The target is a DUF956 domain-containing protein from Lactobacillales.

Target sequence: MTEQLNSQVEYMIRANSFYNPLIPKAGIFLVGDKGIEFMAKSGTGFIQIPWTSIEQVRVQLFFGGRYVRGFFIDTDEDDSLEFVISDGKACLRAMRRHLAREKFSAIEESFQLFFRKGNQNNPT

Starting antibody Fv, numbered sequentially along each chain: VH: EVQLVQSGAEVKKPGASVKVSCKASGYTITKHWMHWVRQAPGQGLEWIGGIYPKYGETIYRRKFQGRVTMTADTSTSTVYMELSSLRSEDTAVYYCARVESPDSNYWGQGTLVTVSS VL: DVQVTQSPSSLSASVGDRVTITCRSSQSYLIGFDPNGVSWYLHKPGKAPQLLIYEASDRASGVPDRFSGSGSGTDFTLTISSLQPEDFATYYCMQDLLGRLTFGQGTKVEIK

Predicted structure:
Amino acid sequence: MTEQLNSQVEYMIRANSFYNPLIPKAGIFLVGDKGIEFMAKSGTGFIQIPWTSIEQVRVQLFFGGRYVRGFFIDTDEDDSLEFVISDGKACLRAMRRHLAREKFSAIEESFQLFFRKGNQNNPT
Amino acid sequence: EVQLVQSGAEVKKPGASVKVSCKASGYTITKHWMHWVRQAPGQGLEWIGGIYPKYGETIYRRKFQGRVTMTADTSTSTVYMELSSLRSEDTAVYYCARVESPDSNYWGQGTLVTVSS
Amino acid sequence: DVQVTQSPSSLSASVGDRVTITCRSSQSYLIGFDPNGVSWYLHKPGKAPQLLIYEASDRASGVPDRFSGSGSGTDFTLTISSLQPEDFATYYCMQDLLGRLTFGQGTKVEIK
């Protein structure tokens, strides 16, 4: 099923999906009226997550919260989908319009993990 | 009809540990944060940390990092908070709570923990 | 964790008075995500805290409209437009920044 989830796109941004953590896919992360959609640049990856399927958004913070790298979206089908976003603050504010405050929590990441993944984070 | 029922009062000596339980009923605990908050005599409310039981994910106030451990047993709908290396200033009433949603703001009855030599 | 300071620490008032309590948090880069993450609680000895205001300005269910909240970012205010006998209690603001909670030190409202 590849039908479009959203009828209105409210926010979009470049992102990397780590659905396969060994092979990140660059693409576009969309926030819309019905949920989240990710469309890979290659055309070979498409993820749809209705707002009602999202249990938790775990936010990856670095440098004491100065930098939001991205987040994990935990779903009601026991998936945990990692996205690395070029502007994580703006993206999370867009999602906050659809998801209750208690669904968001912070994960503080080490700077060592940041540098290990840093060259893979830019979805260009 | 959500209820949070905590274990009974405890008296401990300095250097010991205490483990307080919080049994939930009326909802499924797995997908909701449970927070722990304390109030020392003559003091205000102080957040200790929280746990998301499904994944065992915890967030601790930095002051308590290294001394507090929160766990959950989803089969018994019970959340635990263990505080180690107790000091007299840890004497307080300890609350478990679901907070911040108007439809999901529930507090346990409180557990008095007394630390005295 | 941010620091959250309430003002005043205590006050004396009479039934019918207008009461204003302020809450100020220290700066955090996280505030920009969610500048309205402040709640207000009423707390009486021997009872659990009671939610009054959430999302800075929204009244919880069953809370009388004499209670109002305002503010955003680092500065927040709770107002009681006409103090009632049951309102003599300690009031706390609480800020939630992505699941990290910080209470103000409390404001005790006493009968004059």
């Amino acid at each position: 099923m590849t039908e479009q989830l959203n009828s209105q796109v409210e926010y979009m941004i470049r992102a990397n999906s780590f659905y396969n953590p060994l092979i990140p896919k660059a693409g576009i992360f969309l926030v819309g009226d019905k949920g989240i959609e990710f469309m890979a640049k290659s055309g070979t990856g498409f993820i749809q997550i209705p707002w009602t399927s999202i249990e938790q958004v775990r936010v990856q913070l670095f440098f004491g919260g100065r930098y939001v790298r991205g987040f994990f979206i935990d779903t009601d089908e026991d998936d945990s989908l990692e996205f690395v976003i070029s502007d994580g603050k703006a993206c999370l504010r867009a999602m906050r319009r659809h998801l209750a405050r208690e669904k968001f929590s912070a994960i503080e990441e080490s700077f060592q993990l940041f540098f290990r993944k840093g060259n893979q984070n830019n979805p260009t | 009809e959500v209820q949070l029922v905590q274990s009974g009062a405890e008296v401990k000596k300095p250097g010991a540990s205490v483990k307080v339980s919080c049994k939930a009923s009326g909802y499924t605990i797995t997908k909701h944060w449970m927070h722990w908050v304390r109030q020392a005599p003559g003091q205000g409310l102080e957040w200790i940390g929280g746990i998301y039981p499904k994944y065992g994910e915890t967030i601790y106030r930095r002051k308590f990092q290294g001394r507090v451990t929160m766990t959950a047993d989803t089969s018994t709908s019970t959340v635990y908070m263990e505080l180690s290396s107790l000091r007299s200033e840890d004497t307080a009433v300890y609350y478990c709570a679901r907070v911040e949603s108007p439809d999901s703001n529930y507090w346990g009855q409180g557990t008095l923990v007394t630390v005295s030599s | 964790d941010v620091q959250v300071t309430q003002s005043p620490s205590s006050l004396s008032a009479s039934v019918g008075d207008r009461v204003t309590i302020t809450c100020r948090s220290s700066q955090s880069y996280l505030i920009g995500f969610d500048p309205n993450g402040v709640s207000w609680y009423l707390h009486k000895p021997g009872k659990a805290p009671q939610l009054l205001i959430y999302e800075a300005s929204d009244r919880a269910s069953g809370v009388p409209d004499r209670f109002s909240g305002s503010g955003s970012g680092t500065d927040f205010t709770l107002t009681i437009s006409s103090l009632q006998p049951e309102d003599f209690a300690t009031y706390y603001c609480m800020q939630d920044l992505l699941g990290r909670l910080t209470f103000g030190q409390g404001t005790k409202v006493e009968i004059k």

Every complex described here is a computed model, and every binding outcome is a prediction drawn from such models, not a measurement.

## Mutant 1: heavy-chain Y52T/S101G

Heavy-chain Tyr52 in CDR-H2 rests against target Gln56, while Ser101 in CDR-H3 only grazes target Glu102. With both swapped, the mutant comes out far behind the starting design, our first incumbent, in the prediction. No reliable binding pose emerges. Threonine may be too small to replace the ring, and glycine may loosen its loop.

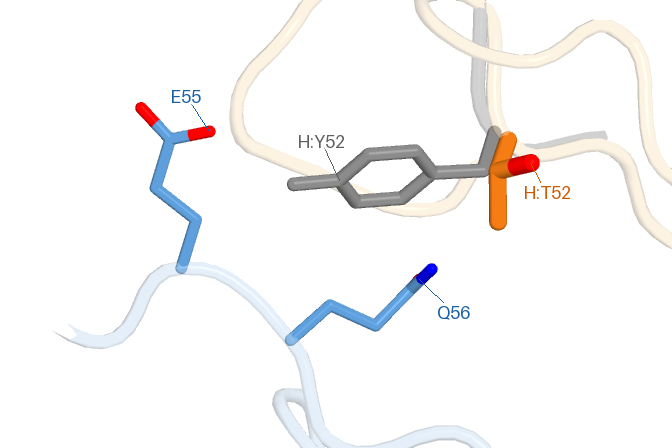
Heavy-chain Y52T overlaid on the incumbent's pose, with the old side chain gray, the new one orange, and target Glu55 and Gln56 blue. Here and below, any dashes link polar atoms that lie close in one sampled model; a bond that most other predictions lack is treated as absent in the text.

## Mutant 2: heavy-chain W33R / light-chain E55Q

Heavy-chain Trp33 in CDR-H1 lies against target Ser105. Light-chain Glu55 in CDR-L2 forms salt bridges with target Arg96 and Arg101. The prediction puts this pair far behind, with no dependable pose. Losing a broad ring, a complementary charge or both could be responsible.

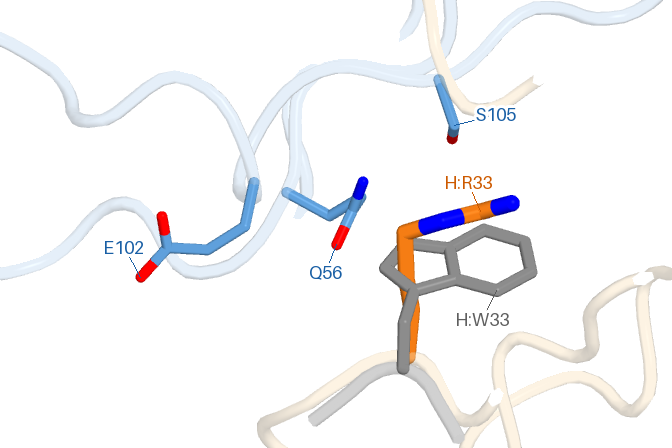
Heavy-chain W33R beside target Gln56, Glu102 and Ser105.

## Mutant 3: heavy-chain Y52V / light-chain G32S

Heavy-chain Tyr52 contacts target Gln56, and light-chain Gly32 in CDR-L1 hydrogen-bonds through its backbone to target Arg93. This mutant comes out behind in the prediction, and its placement is uncertain. Valine lacks the ring's reach, while serine may disfavor a backbone shape that glycine allows.

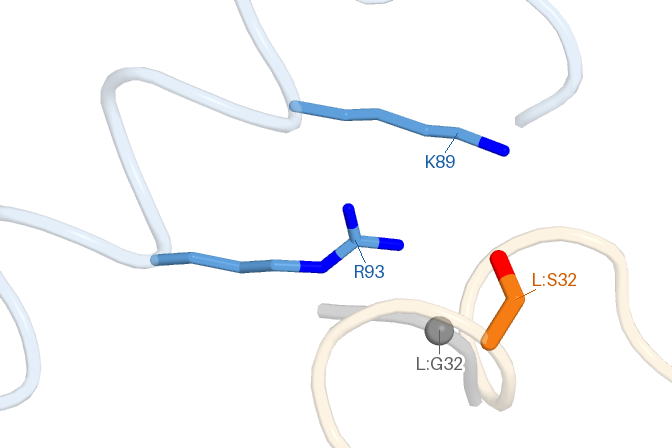
Light-chain G32S with target Lys89 and Arg93.

## Mutant 4: light-chain G32R/G37R

Two CDR-L1 glycines become arginines: Gly32, which bonds to target Arg93, and Gly37, which brushes target Arg101. The result falls far behind in the prediction. The model cannot place it reliably, but bulky positive side chains would plausibly crowd and repel this basic patch.

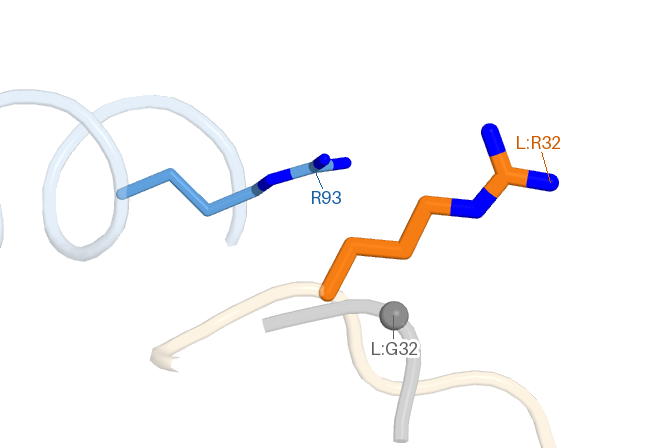
Light-chain G32R overlaid on the incumbent's pose near target Arg93.

## Mutant 5: heavy-chain K54Y / light-chain D96E

Heavy-chain Lys54 in CDR-H2 pairs with the acids of target Glu55 and Asp78. Light-chain Asp96 in CDR-L3 sits against target Arg101. In the prediction, the mutant lands far behind, without a settled pose. Tyrosine cannot form lysine's salt bridges, a likely cost, though the longer light-chain acid may also fit poorly.

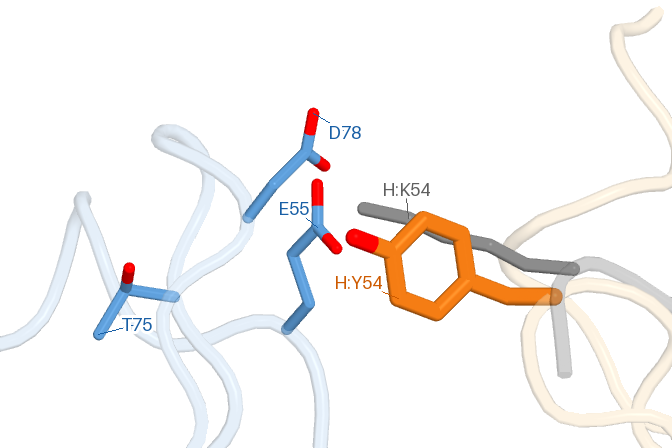
Heavy-chain K54Y overlaid on the incumbent's pose, with target Glu55, Thr75 and Asp78.

## Mutant 6: light-chain D34E/E55D

Light-chain Asp34 in CDR-L1 and Glu55 each form salt bridges with target Arg96 and Arg101. Exchanging their lengths comes out about level in the prediction, so the incumbent stays.

Light-chain Glu34 now only skims target Arg101 and Phe104, and Asp55 keeps just the Arg101 bridge. Light-chain Tyr29 gains a hydrogen bond to the target Gly64 backbone, while heavy-chain Glu100 nears the like-charged target Glu102. Keeping negative charge here may matter more than the exact pairing.

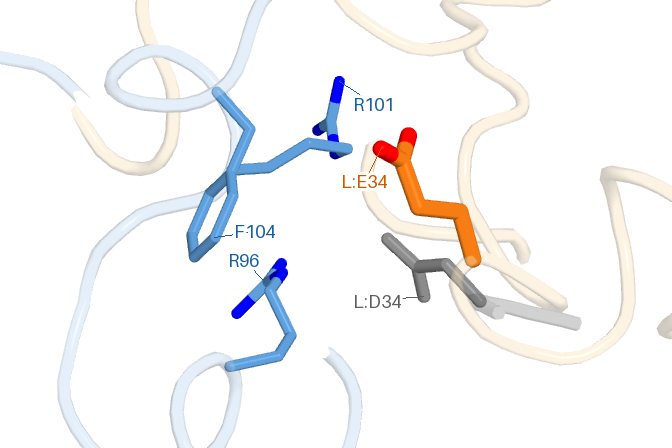
Light-chain D34E with target Arg96, Arg101 and Phe104.

## Mutant 7: heavy-chain Y52T / light-chain Y29W

Heavy-chain Tyr52 covers target Gln56. Light-chain Tyr29 in CDR-L1 leans on target Arg66, and its backbone bonds to target Lys89. Together the swaps come out far behind in the prediction, leaving the new contacts unknown. Threonine may leave a gap, and tryptophan may be too bulky.

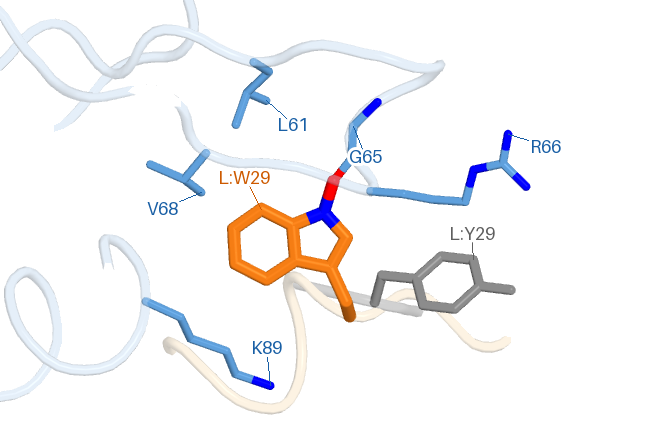
Light-chain Y29W among target Leu61, Gly65, Arg66, Val68 and Lys89.

## Mutant 8: heavy-chain Y55R / light-chain L98Y

Heavy-chain Tyr55 in CDR-H2 touches target Asp74. Light-chain Leu98 in CDR-L3 nestles against target Val59, Ser105 and Ala106, with a backbone-to-backbone hydrogen bond to Ala106. The prediction is roughly a tie, and neither swap is kept.

Light-chain Tyr98 preserves leucine's contacts. Heavy-chain Arg55 gains a salt bridge to target Asp74 and a hydrogen bond to Gln56. However, it approaches the positive target Arg58, and heavy-chain Glu57 loses its own bond to Gln56, so gains and costs may cancel.

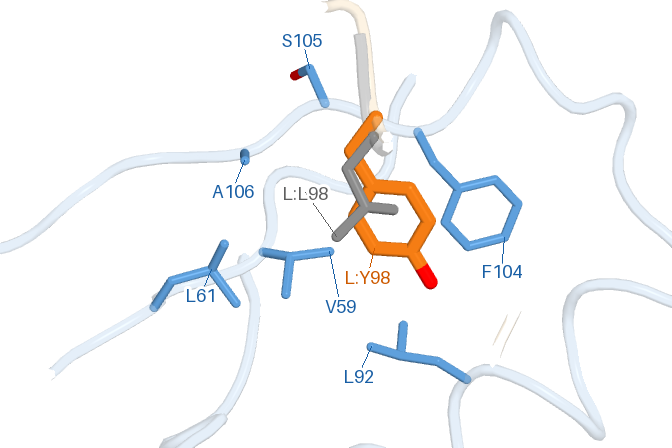
Light-chain L98Y among target Val59, Leu61, Leu92, Phe104, Ser105 and Ala106.

## Mutant 9: heavy-chain W33T / light-chain G37E

Heavy-chain Trp33 meets target Ser105, and light-chain Gly37 lies at the edge of target Arg101. This combination ends up far behind in the prediction, with no trustworthy pose. An acid near arginine looks attractive, but it may not fit, or the loss of tryptophan may outweigh it.

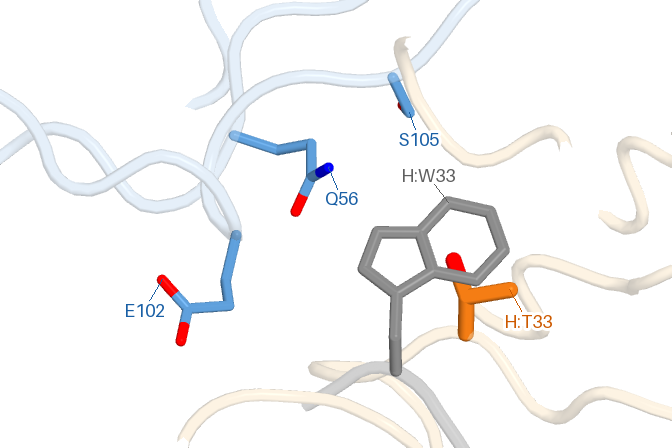
Heavy-chain W33T with target Gln56, Glu102 and Ser105.

## Mutant 10: light-chain E55V/L98N

Light-chain Glu55 bridges target Arg96 and Arg101, while Leu98 covers target Val59, Ser105 and Ala106. The prediction leaves this mutant far behind and its position unresolved. The chemistry is probably mismatched, with a nonpolar residue facing charges and a polar one facing a largely nonpolar surface.

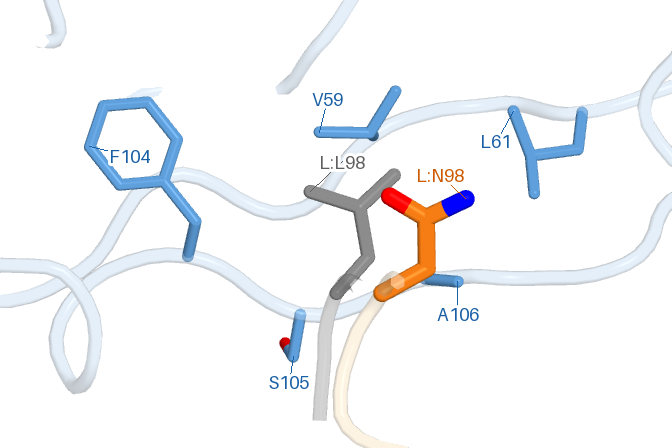
Light-chain L98N overlaid on the incumbent's pose, with target Val59, Leu61, Phe104, Ser105 and Ala106.

## Mutant 11: heavy-chain E57L / light-chain L30R

Heavy-chain Glu57 in CDR-H2 hydrogen-bonds to target Gln56 and lies along Arg58. Light-chain Leu30 in CDR-L1 touches target Leu61. The pair comes out far behind in the prediction and cannot be placed with confidence. Leucine's inability to make that hydrogen bond, or arginine's charge at a hydrophobic contact, could explain it.

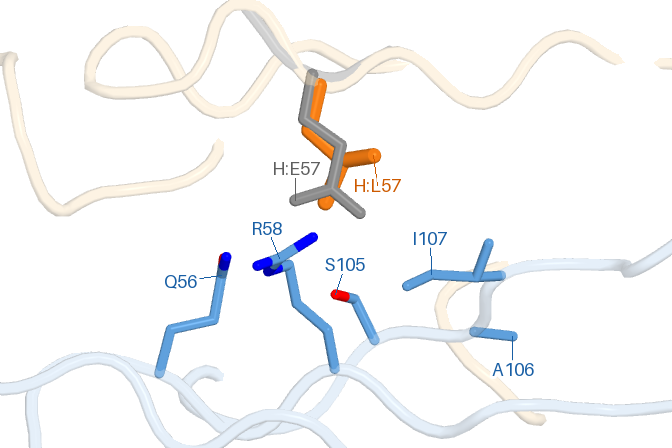
Heavy-chain E57L overlaid on the incumbent's pose, with target Gln56, Arg58, Ser105, Ala106 and Ile107.

## Mutant 12: light-chain Y29W/E55Q

Light-chain Tyr29 contacts target Arg66 and Lys89, and Glu55 pairs with target Arg96 and Arg101. Combined, these swaps fall far behind in the prediction and give no clear pose. Each has trailed with another partner, which casts suspicion on both the larger ring and the lost charge without isolating either.

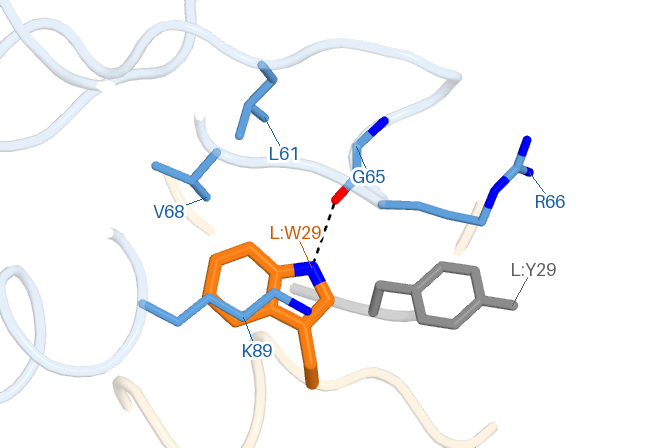
Light-chain Y29W beside target Leu61, Gly65, Arg66, Val68 and Lys89.

## Mutant 13: heavy-chain Y55N / light-chain G37S

Heavy-chain Tyr55 rests on target Asp74, and light-chain Gly37 grazes target Arg101. This mutant comes out ahead in the prediction and becomes the incumbent, carrying both swaps forward.

Heavy-chain Asn55 hydrogen-bonds to target Gln56, while light-chain Ser37 still makes only glancing contact with Arg101. Elsewhere in the light chain, Tyr29 gains a bond to the target Gly64 backbone and Leu30 loses its packing against target Leu61. A compact amide may suit the polar surface around Gln56, but serine could also help by adjusting CDR-L1.

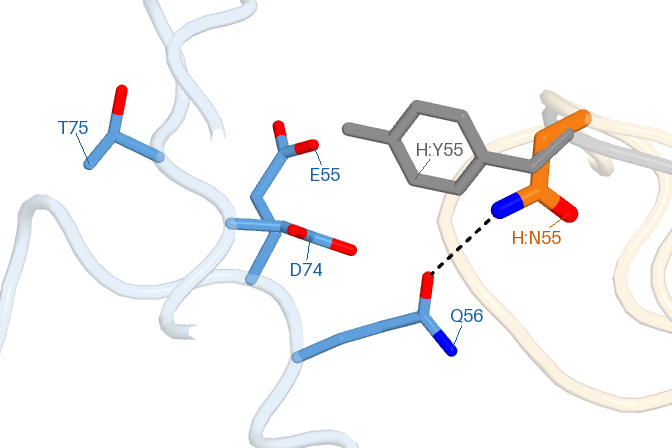
Heavy-chain Y55N with target Glu55, Gln56, Asp74 and Thr75.

## Mutant 14: heavy-chain Y52V / light-chain Y29F

Heavy-chain Tyr52 still meets target Gln56. Light-chain Tyr29 now lies across target Gly65 and Arg66, bonding to Gly64 and Lys89. Against the new incumbent, the mutant comes out far behind in the prediction, with no convincing pose. Phenylalanine lacks the hydroxyl that presumably reaches Gly64, and valine removes a ring, so either could contribute.

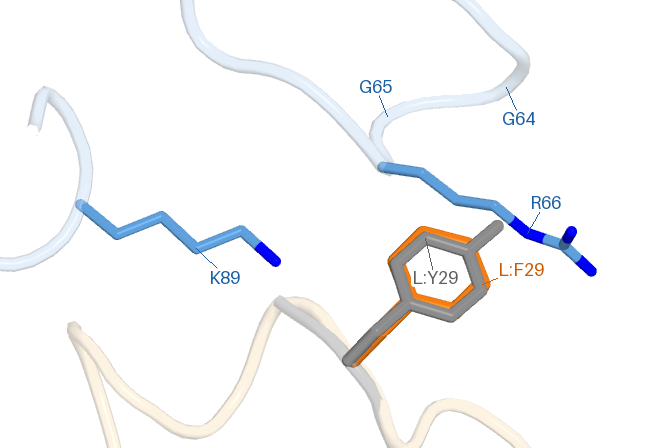
Light-chain Y29F with target Gly64, Gly65, Arg66 and Lys89.

## Mutant 15: light-chain F33Y/L98E

Light-chain Phe33 in CDR-L1 presses against Lys89, Leu92 and Arg93 on a target helix. Light-chain Leu98 contacts target Val59, Leu61, Ser105 and Ala106. The prediction places this mutant far behind, with its contacts undetermined. Burying a charge among nonpolar residues is probably costly, and the added hydroxyl may be too.

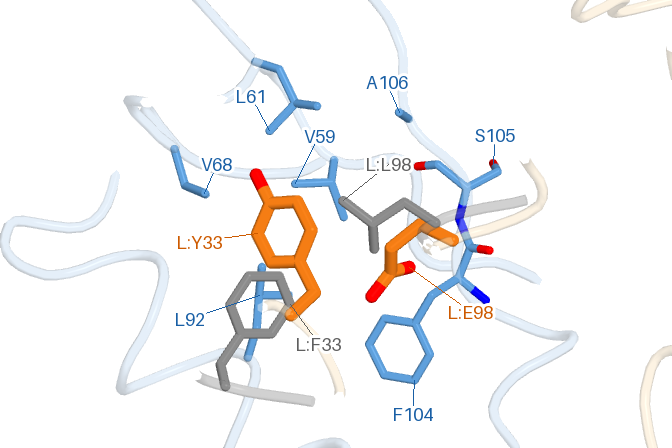
Light-chain F33Y/L98E overlaid on the incumbent's pose, with target Val59, Leu61, Val68, Leu92, Phe104, Ser105 and Ala106.

## Mutant 16: heavy-chain E57R / light-chain G99N

In the incumbent, heavy-chain Glu57 only brushes target Gln56, Arg58 and Ser105 through Ile107. Light-chain Gly99 in CDR-L3 scarcely reaches target Phe104 and Ser105. The pair comes out ahead in the prediction, and both swaps join the incumbent.

Heavy-chain Arg57 lies against target Arg58 and hydrogen-bonds to Ser105 and the Ala106 backbone. Light-chain Asn99 bonds to the backbones of target Glu102 and Phe104. Heavy-chain His32 and Trp33 gain bonds to target Glu102 and Gln56 respectively, and light-chain Phe33 settles against target Phe104. Both swaps seem to turn loose contacts into specific ones by offering donors to backbone carbonyls, though their contributions cannot be separated.

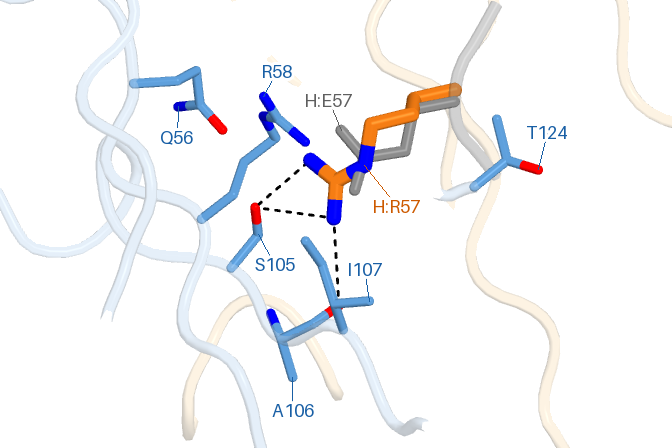
Heavy-chain E57R with target Gln56, Arg58, Ser105, Ala106, Ile107 and Thr124.

## Mutant 17: heavy-chain Y52F/V99I

Heavy-chain Tyr52 sits on target Gln56, whereas Val99 in CDR-H3 has no consistent target contact. The mutant draws about level in the prediction, so the incumbent remains.

Phe52 keeps the Gln56 contact, and Ile99 stays off the target. Heavy-chain Ser101 replaces His32 in bonding to target Glu102, and heavy-chain Lys31 meets target Glu55. Since every mutant with threonine or valine at position 52 trails, the ring probably matters more than its hydroxyl.

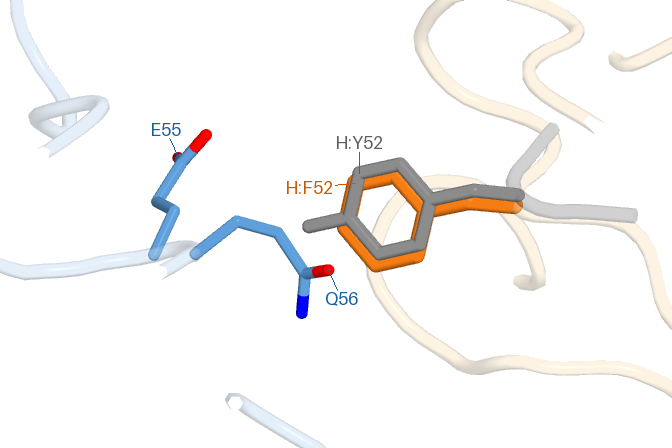
Heavy-chain Y52F with target Glu55 and Gln56.

## What the predictions favor

The best design is mutant 16, carrying heavy-chain Y55N/E57R and light-chain G37S/G99N. It comes out far ahead of the start in the prediction, and its interface is modeled with moderate confidence.

Final sequence: VH: EVQLVQSGAEVKKPGASVKVSCKASGYTITKHWMHWVRQAPGQGLEWIGGIYPKNGRTIYRRKFQGRVTMTADTSTSTVYMELSSLRSEDTAVYYCARVESPDSNYWGQGTLVTVSS VL: DVQVTQSPSSLSASVGDRVTITCRSSQSYLIGFDPNSVSWYLHKPGKAPQLLIYEASDRASGVPDRFSGSGSGTDFTLTISSLQPEDFATYYCMQDLLNRLTFGQGTKVEIK

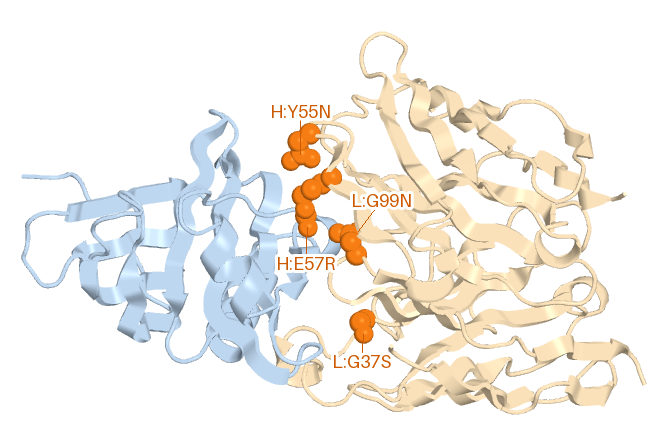
The final complex, with the target pale blue, the binder pale orange and the changed side chains as orange spheres.

Because the swaps come in pairs, each positional preference is an inference. On the light chain, the predictions favor acids at 34 and 55 facing target Arg96 and Arg101, tyrosine at 29 beside the target Gly64 loop, and phenylalanine at 33 against target Leu92 and Phe104. Position 98 suits a large, mostly nonpolar side chain over target Val59. On the heavy chain, they favor tryptophan at 33 and an aromatic ring at 52 around target Gln56, with lysine at 54 pairing with target Glu55 and Asp78.

The predicted gains come with hydrogen-bonding side chains at heavy-chain 55 and 57 and light-chain 99, accompanied by a small serine at light-chain 37. The predictions argue against shrinking heavy-chain 33 or 52, removing the charge at heavy-chain 54 or light-chain 55, putting asparagine or glutamate at light-chain 98, and adding arginines to CDR-L1 near the target's basic patch.